Single substitutions in a nanobody directed at a plasmid stabilization protein

The target was a plasmid stabilization protein from Planctomycetota.

Target sequence: MANQRVPHRRRLAIDDIAGHSQNIAENNLDAAMRFLDAVESTVELLSQFPNAGGNVPTNRDDAKGLRAKLVNGFDNYVVLYFVTEKTVDIVRVIRGGQELDQIALNAC

Starting nanobody (VHH), numbered sequentially along the chain: QLQLVESGGGLVQAGGSMRLSCAASGTGTIHSIGWHRQAPGKQRELVAKIIRFVALADDSVKGRFTISRDNTKNTVYLQMNSLKVEDTAVYYCAASLDYNTRTTYWGQGTQVTVSS

All structures and binding outcomes described here were predicted by computation, and none was measured.

The first candidate changed phenylalanine 53 to aspartate in CDR2 of the nanobody. Its parent, the starting design, could not be placed reliably on the target, so Phe53 had no assignable contacts. The candidate scored below the parent in the prediction and was set aside. Its own placement was also uncertain, leaving no structural account of the difference.

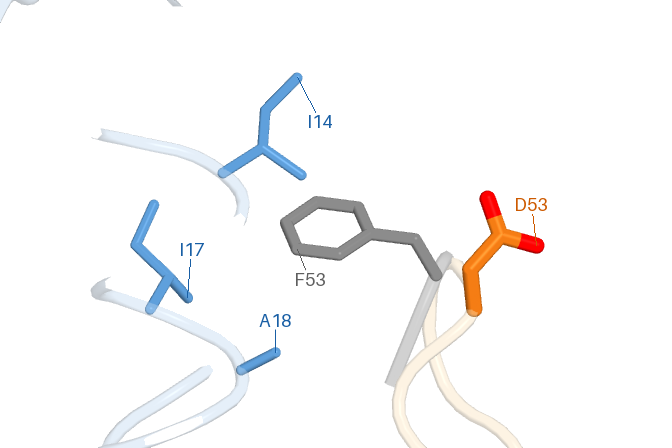
Phenylalanine 53 to aspartate, with the old side chain in gray, the new one in orange, and target residues Ile14, Ile17 and Ala18 in blue. Throughout, dashed lines are the polar contacts of just the one model drawn; a bond that most other predictions lack is treated as absent in the text.

The adjacent CDR2 position, whose contacts were likewise undefined, received the substitution valine 54 to tryptophan. This candidate underperformed in silico and was not retained. The model again settled on no dependable binding mode, so the result could not be traced to a particular contact.

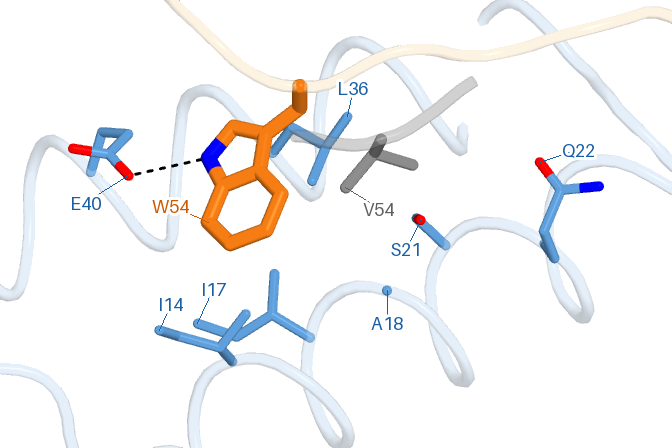
Valine 54 to tryptophan, shown with target residues Ile14, Ile17, Ala18, Ser21, Gln22, Leu36 and Glu40.

Further along CDR2, alanine 57 was changed to tyrosine, again with no known partners for the original residue. The candidate came out ahead in the prediction and became the parent. The complex could now be modelled with confidence, although Tyr57 only grazed target Leu29, a contact too marginal to explain the gain.

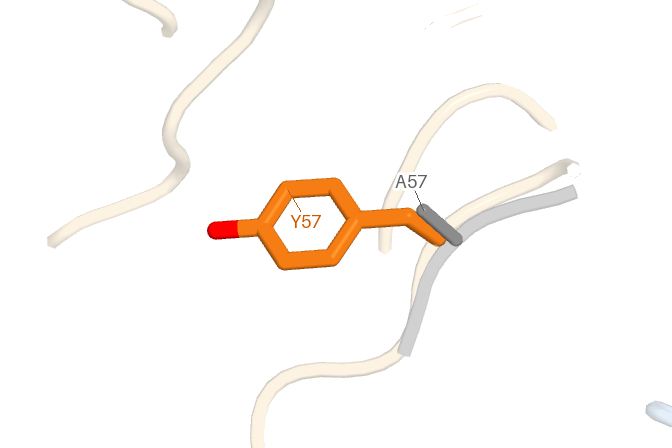
Alanine 57 to tyrosine, with no target residue near enough to be drawn.

In CDR3, aspartate 98 was changed to serine. Asp98 had made no consistent contact with the target. The substitution was expected to enhance affinity greatly and was carried forward alongside Tyr57. Ser98 had no steady partner either, but contacts appeared elsewhere: nanobody Leu56 now rested against target Ala32 and Met33, and nanobody Tyr99 against target Asp37. The effect was therefore probably indirect. Removing a negative charge may have eased the approach of CDR3 to the target's acidic Asp37, Glu40 and Glu44, or serine may have allowed a more suitable loop shape.

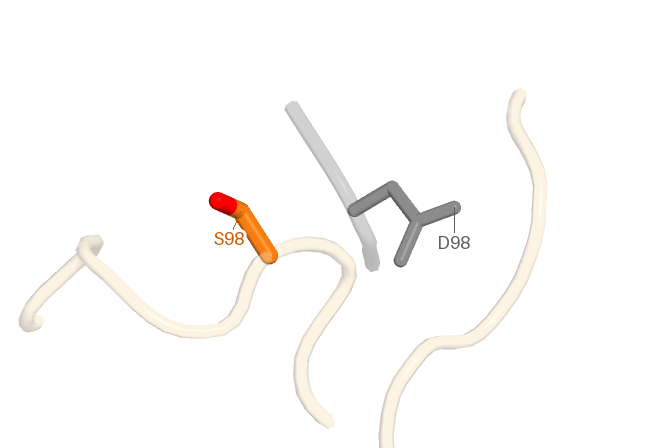
Aspartate 98 to serine, with no target residue within drawing range.

The next candidate changed tyrosine 99 to asparagine. In the parent, this CDR3 tyrosine lay along a helical stretch of the target, against Asp37, Glu40, Ser41 and Glu44. The candidate fell far behind in the prediction, and Tyr99 was kept. Asn99 held no lasting contact, and nanobody His31 also lost its packing against target Glu40. A tyrosine can cover successive turns of a helix, and asparagine was probably too short to do so or to keep the neighboring loop seated.

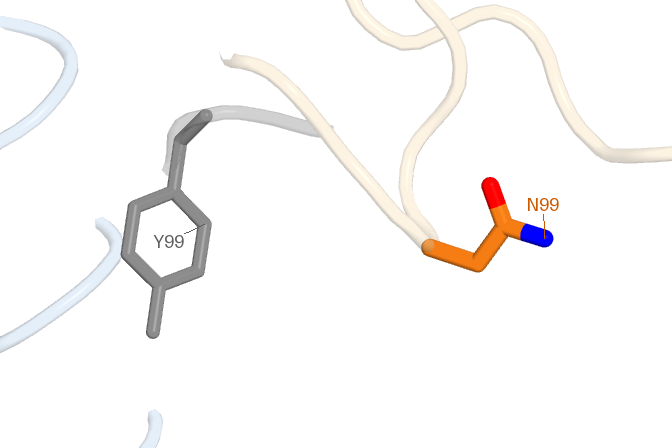
Tyrosine 99 to asparagine, with the old binder superimposed on the new pose and no target residue close enough to draw.

Leucine 56 to tyrosine altered a CDR2 side chain that sat among target Leu29, Ala32, Met33 and Leu36. Affinity was expected to drop sharply, and the parent was retained. No reliable arrangement of the complex was obtained with Tyr56. These target residues form a nonpolar patch well suited to leucine, and a longer, rigid ring ending in a hydroxyl probably could not be accommodated there.

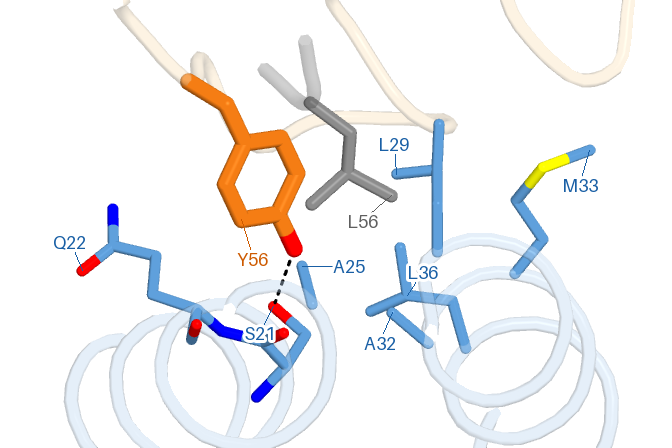
Leucine 56 to tyrosine, shown with target residues Ser21, Gln22, Ala25, Leu29, Ala32, Met33 and Leu36.

Valine 54, which by now contacted target Ala18 and Leu36, was changed to alanine. In silico, the candidate scored far below the parent and was discarded. The model could no longer place the nanobody with confidence. Alanine presumably left a gap between the two nonpolar target residues. Together with the tryptophan result, although that came from a poorly defined complex, this suggested a site that prefers a hydrophobic side chain of moderate size.

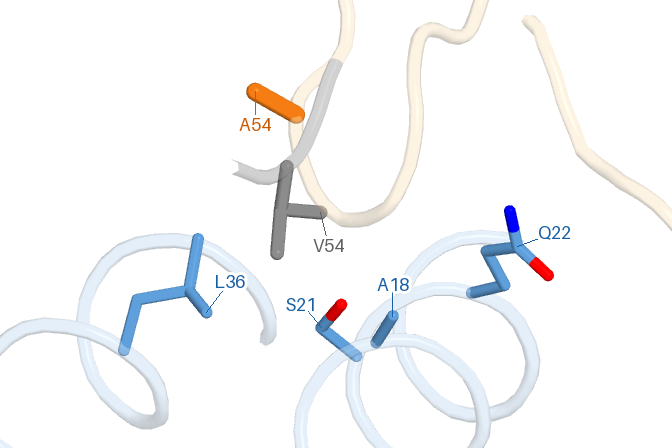
Valine 54 to alanine, shown with target residues Ala18, Ser21, Gln22 and Leu36.

In CDR1, histidine 31 was changed to tyrosine. His31 had formed a hydrogen bond to target Asp37 and leaned against target Glu40. This candidate outperformed the parent in silico and replaced it, adding Tyr31 to Tyr57 and Ser98. The tyrosine made the same kinds of contact with the same partners, so no new interaction accounted for the gain. Its larger ring may have covered Glu40 more fully, or its hydroxyl may have met the Asp37 carboxylate with better geometry.

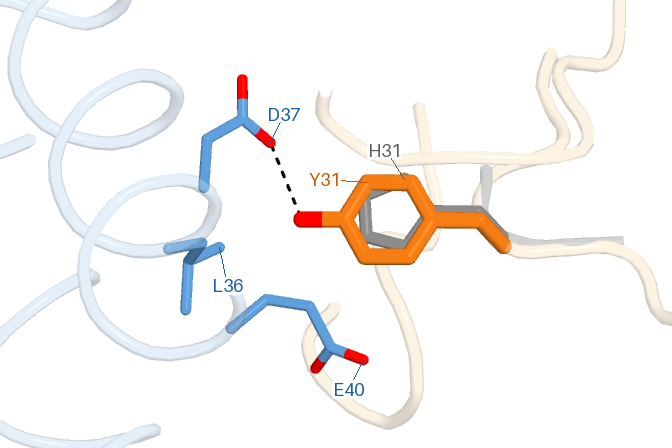
Histidine 31 to tyrosine, beside target residues Leu36, Asp37 and Glu40.

The same position was then varied by changing tyrosine 31 to asparagine, replacing the side chain that engaged target Asp37 and Glu40. The prediction put this candidate far behind, and Tyr31 stayed. Asn31 found no stable partner. In addition, nanobody Tyr99 lost its packing against target Asp37 and Glu40, and nanobody Phe53 parted from target Arg9. Hydrogen-bonding ability alone thus seemed insufficient without the reach and flat surface shared by histidine and tyrosine. Because asparagine at either position 31 or position 99 disturbed the other's contacts, the two rings probably supported each other.

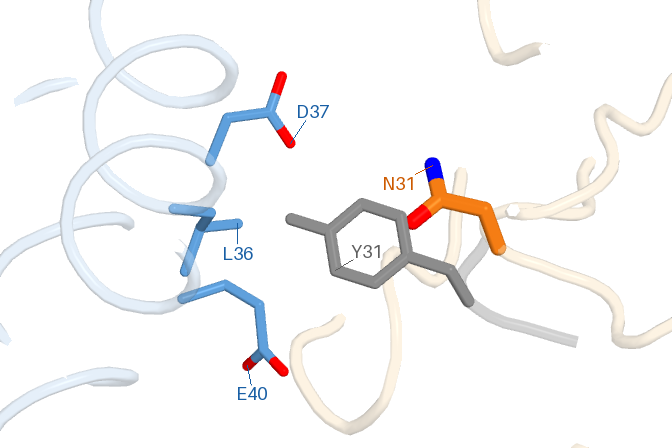
Tyrosine 31 to asparagine, beside target residues Leu36, Asp37 and Glu40.

Phenylalanine 53 to glutamate replaced a ring that, in the current parent, lay against Arg9 on a target strand and Ile14 and Ile17 on a target helix. Predicted affinity was essentially unchanged, and the parent was kept. Glu53 retained only the Ile14 contact, while nanobody Ala55 gained a backbone hydrogen bond to target Gln22. That bond may have offset the lost packing, or the ring may have contributed little in the first place.

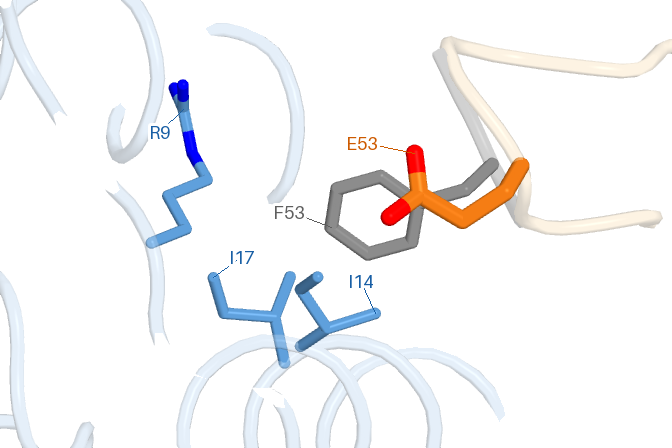
Phenylalanine 53 to glutamate, shown with target residues Arg9, Ile14 and Ile17.

Threonine 101, a CDR3 residue with no persistent target contact, was changed to serine. The candidate scored about level with the parent in silico and was not adopted. Ser101 also stayed free of steady contacts. The exchange preserved the hydroxyl and removed only a methyl group, which apparently had little role at the interface.

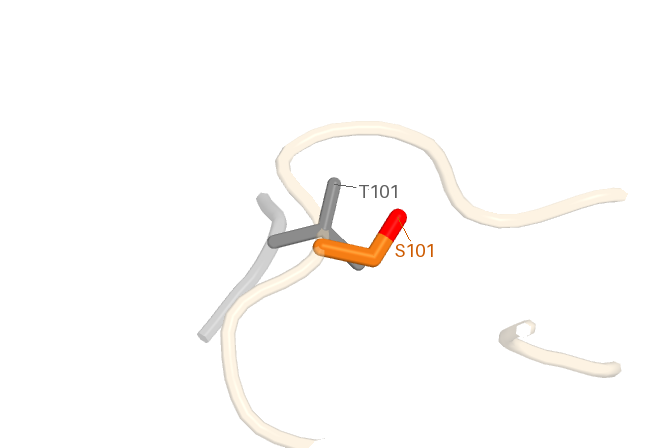
Threonine 101 to serine, with no target residue close enough to appear.

Tyrosine 57 to leucine exchanged an aromatic side chain for an aliphatic one at a position that only brushed target Leu29. The prediction did not clearly separate candidate from parent, so Tyr57 remained. Leu57 made a similarly faint contact with Leu29, suggesting that neither the ring nor its hydroxyl was needed in this background.

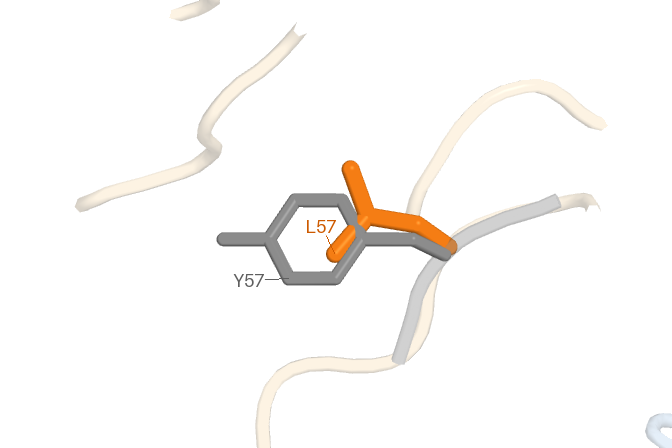
Tyrosine 57 to leucine, with no target residue near enough to be shown.

Leucine 56 was next changed to asparagine. In this parent, Leu56 was nestled against target Leu29, Ala32 and Met33. The substitution was expected to reduce affinity severely and was rejected. With Asn56, the position of the nanobody on the target became uncertain. Asparagine branches much as leucine does, so the likely cause was polarity: an amide buried against this patch would give up water without finding good hydrogen-bond partners.

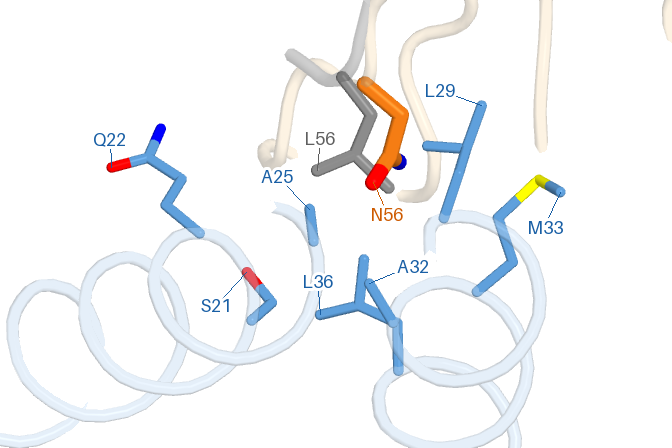
Leucine 56 to asparagine, with the variant superimposed on the earlier design's pose among target residues Ser21, Gln22, Ala25, Leu29, Ala32, Met33 and Leu36.

Tyrosine 57 to alanine restored the starting residue at the position that skimmed target Leu29. This candidate performed much like the parent in silico, and the parent stood. Ala57 also lay just within reach of Leu29. The earlier advantage of tyrosine thus appeared to depend on context, and it may have become dispensable once Ser98 and Tyr31 were present.

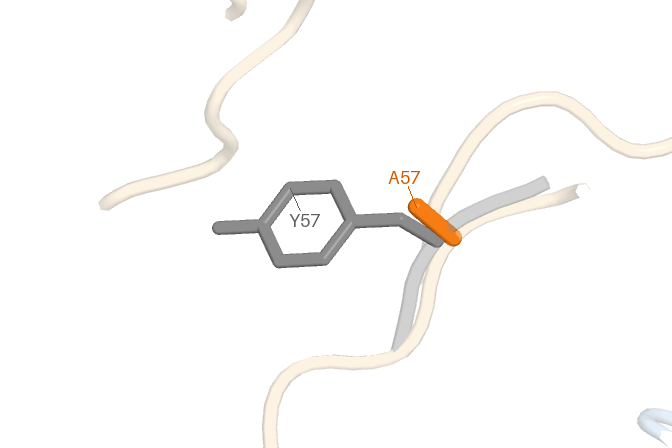
Tyrosine 57 to alanine, with no target residue in drawing range.

Isoleucine 51, a CDR2 residue pressed against target Met33 and Leu36, was changed to phenylalanine. The candidate underperformed by a wide margin in silico and was dropped. It yielded no trustworthy model of the complex. Since both side chains are hydrophobic, the penalty was probably steric, with the broad ring unable to fit where isoleucine had met the helix.

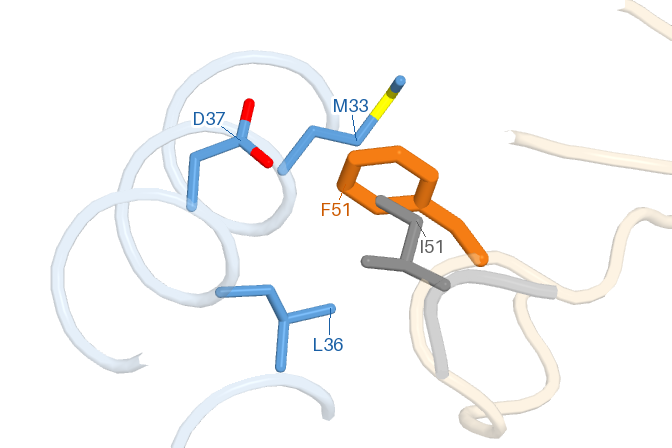
Isoleucine 51 to phenylalanine, shown with target residues Met33, Leu36 and Asp37.

Phenylalanine 53 to aspartate was examined again, now in a parent where the ring contacted target Arg9, Ile14 and Ile17. The two designs came out roughly even in the prediction, and Phe53 was kept. Asp53 made only a glancing contact with Ile14, while nanobody Arg52 gained packing against target Arg9. The same substitution had been unfavorable in the starting design, so the rest of the interface may by now have been secure enough to spare the ring.

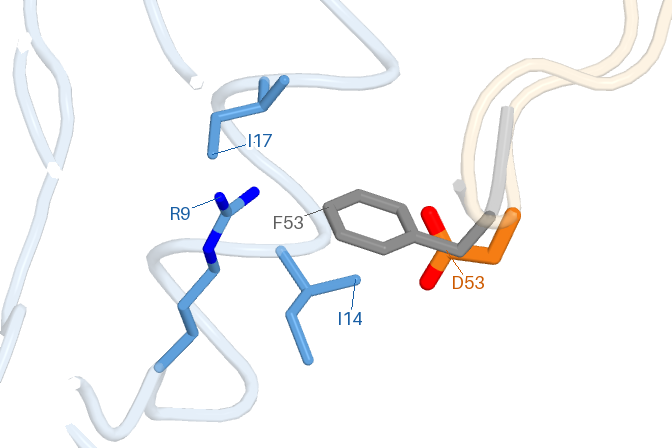
Phenylalanine 53 to aspartate, beside target residues Arg9, Ile14 and Ile17.

Leucine 56 to isoleucine moved the branch point of the side chain facing target Leu29, Ala32 and Met33. The candidate scored far below the parent in the prediction and was not carried forward. Ile56 kept the Leu29 contact and reached target Leu36 but no longer engaged Ala32 or Met33, and nanobody Phe53 lost its contact with target Arg9. The two isomers match in size and are similarly hydrophobic, which pointed to shape as the cause. Taken with the tyrosine and asparagine results, this implied that the patch selected for size, nonpolar character and branching together.

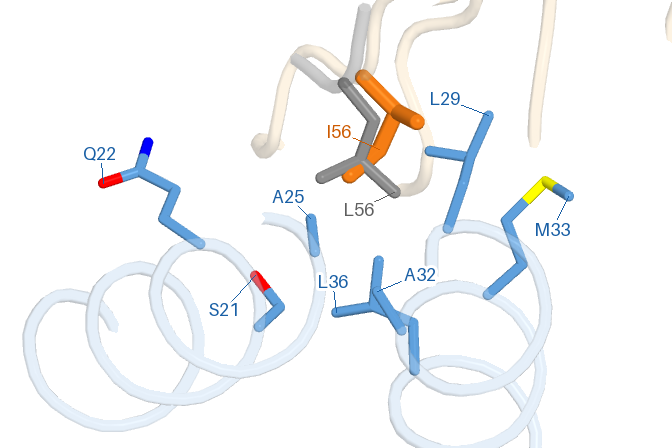
Leucine 56 to isoleucine, shown with target residues Ser21, Gln22, Ala25, Leu29, Ala32, Met33 and Leu36.

Arginine 52 was changed to lysine. This CDR2 arginine lay against target Glu40 and formed a salt bridge with it, while sitting close to the like charge of target Arg9. No appreciable change in affinity was expected, and Arg52 was retained. Lys52 reproduced all of these relationships, although nanobody Phe53 no longer rested on Arg9. Either long, positively charged side chain seemed able to pair with Glu40.

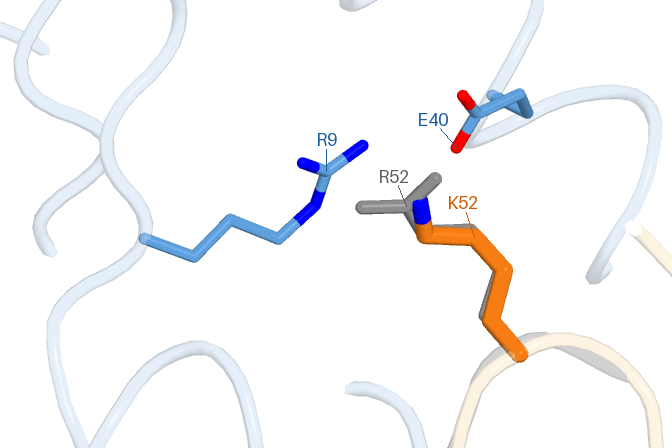
Arginine 52 to lysine, shown with target residues Arg9 and Glu40.

Phenylalanine 53 to leucine put a smaller hydrophobic group in place of the ring that touched target Arg9, Ile14 and Ile17. In silico the candidate was on a par with the parent, which was kept. Leu53 contacted Ile14 alone. As with glutamate and aspartate in this background, giving up the contacts with Arg9 and Ile17 cost little, consistent with a secondary role for the position.

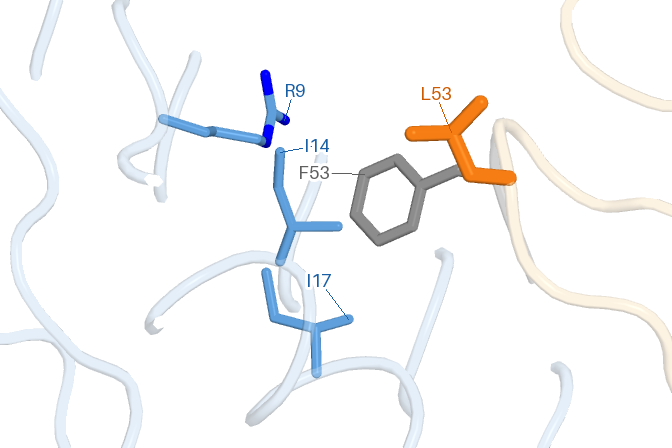
Phenylalanine 53 to leucine, beside target residues Arg9, Ile14 and Ile17.

The best design overall combined alanine 57 to tyrosine, aspartate 98 to serine and histidine 31 to tyrosine. It came out far ahead of the starting nanobody in the prediction, and its interface was modelled with confidence.

Final sequence: QLQLVESGGGLVQAGGSMRLSCAASGTGTIYSIGWHRQAPGKQRELVAKIIRFVALYDDSVKGRFTISRDNTKNTVYLQMNSLKVEDTAVYYCAASLSYNTRTTYWGQGTQVTVSS

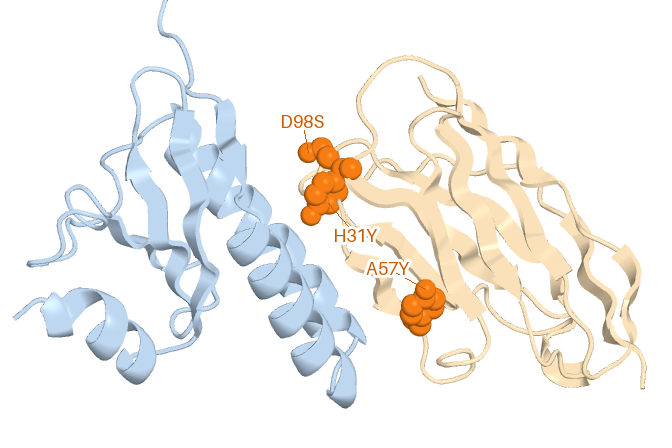
The whole final complex, with the target in pale blue, the nanobody in pale orange and the side chains that differ from the start as orange spheres.

Taken together, the predictions favored a binder that engaged two adjoining regions of the target's helical surface. The nonpolar region called for closely fitted aliphatic side chains from CDR2: Ile51 against target Met33 and Leu36, Val54 against target Ala18 and Leu36, and Leu56 against target Leu29, Ala32 and Met33. Nanobody framework residue Leu46 also contacted Met33 but was not varied. The acidic region was best served by aromatic residues able to donate hydrogen bonds. Nanobody Tyr31 bonded to target Asp37 and lay against Glu40, while nanobody Tyr99 covered target Asp37, Glu40, Ser41 and Glu44 and bonded to Glu44. Nearby, arginine or lysine at nanobody position 52 paired with Glu40, and neutral serine was strongly preferred to aspartate at position 98 despite making no steady contact.

With those residues in place, nanobody positions 53, 57 and 101 tolerated the substitutions tried, although positions 53 and 57 had mattered in the starting design. The predictions argued against bulky rings at positions 51, 54 and 56, against trimming Val54 to alanine, and against a polar or differently branched replacement for Leu56. On the acidic side, they disfavored an aspartate at position 98 and a short amide in place of either Tyr31 or Tyr99.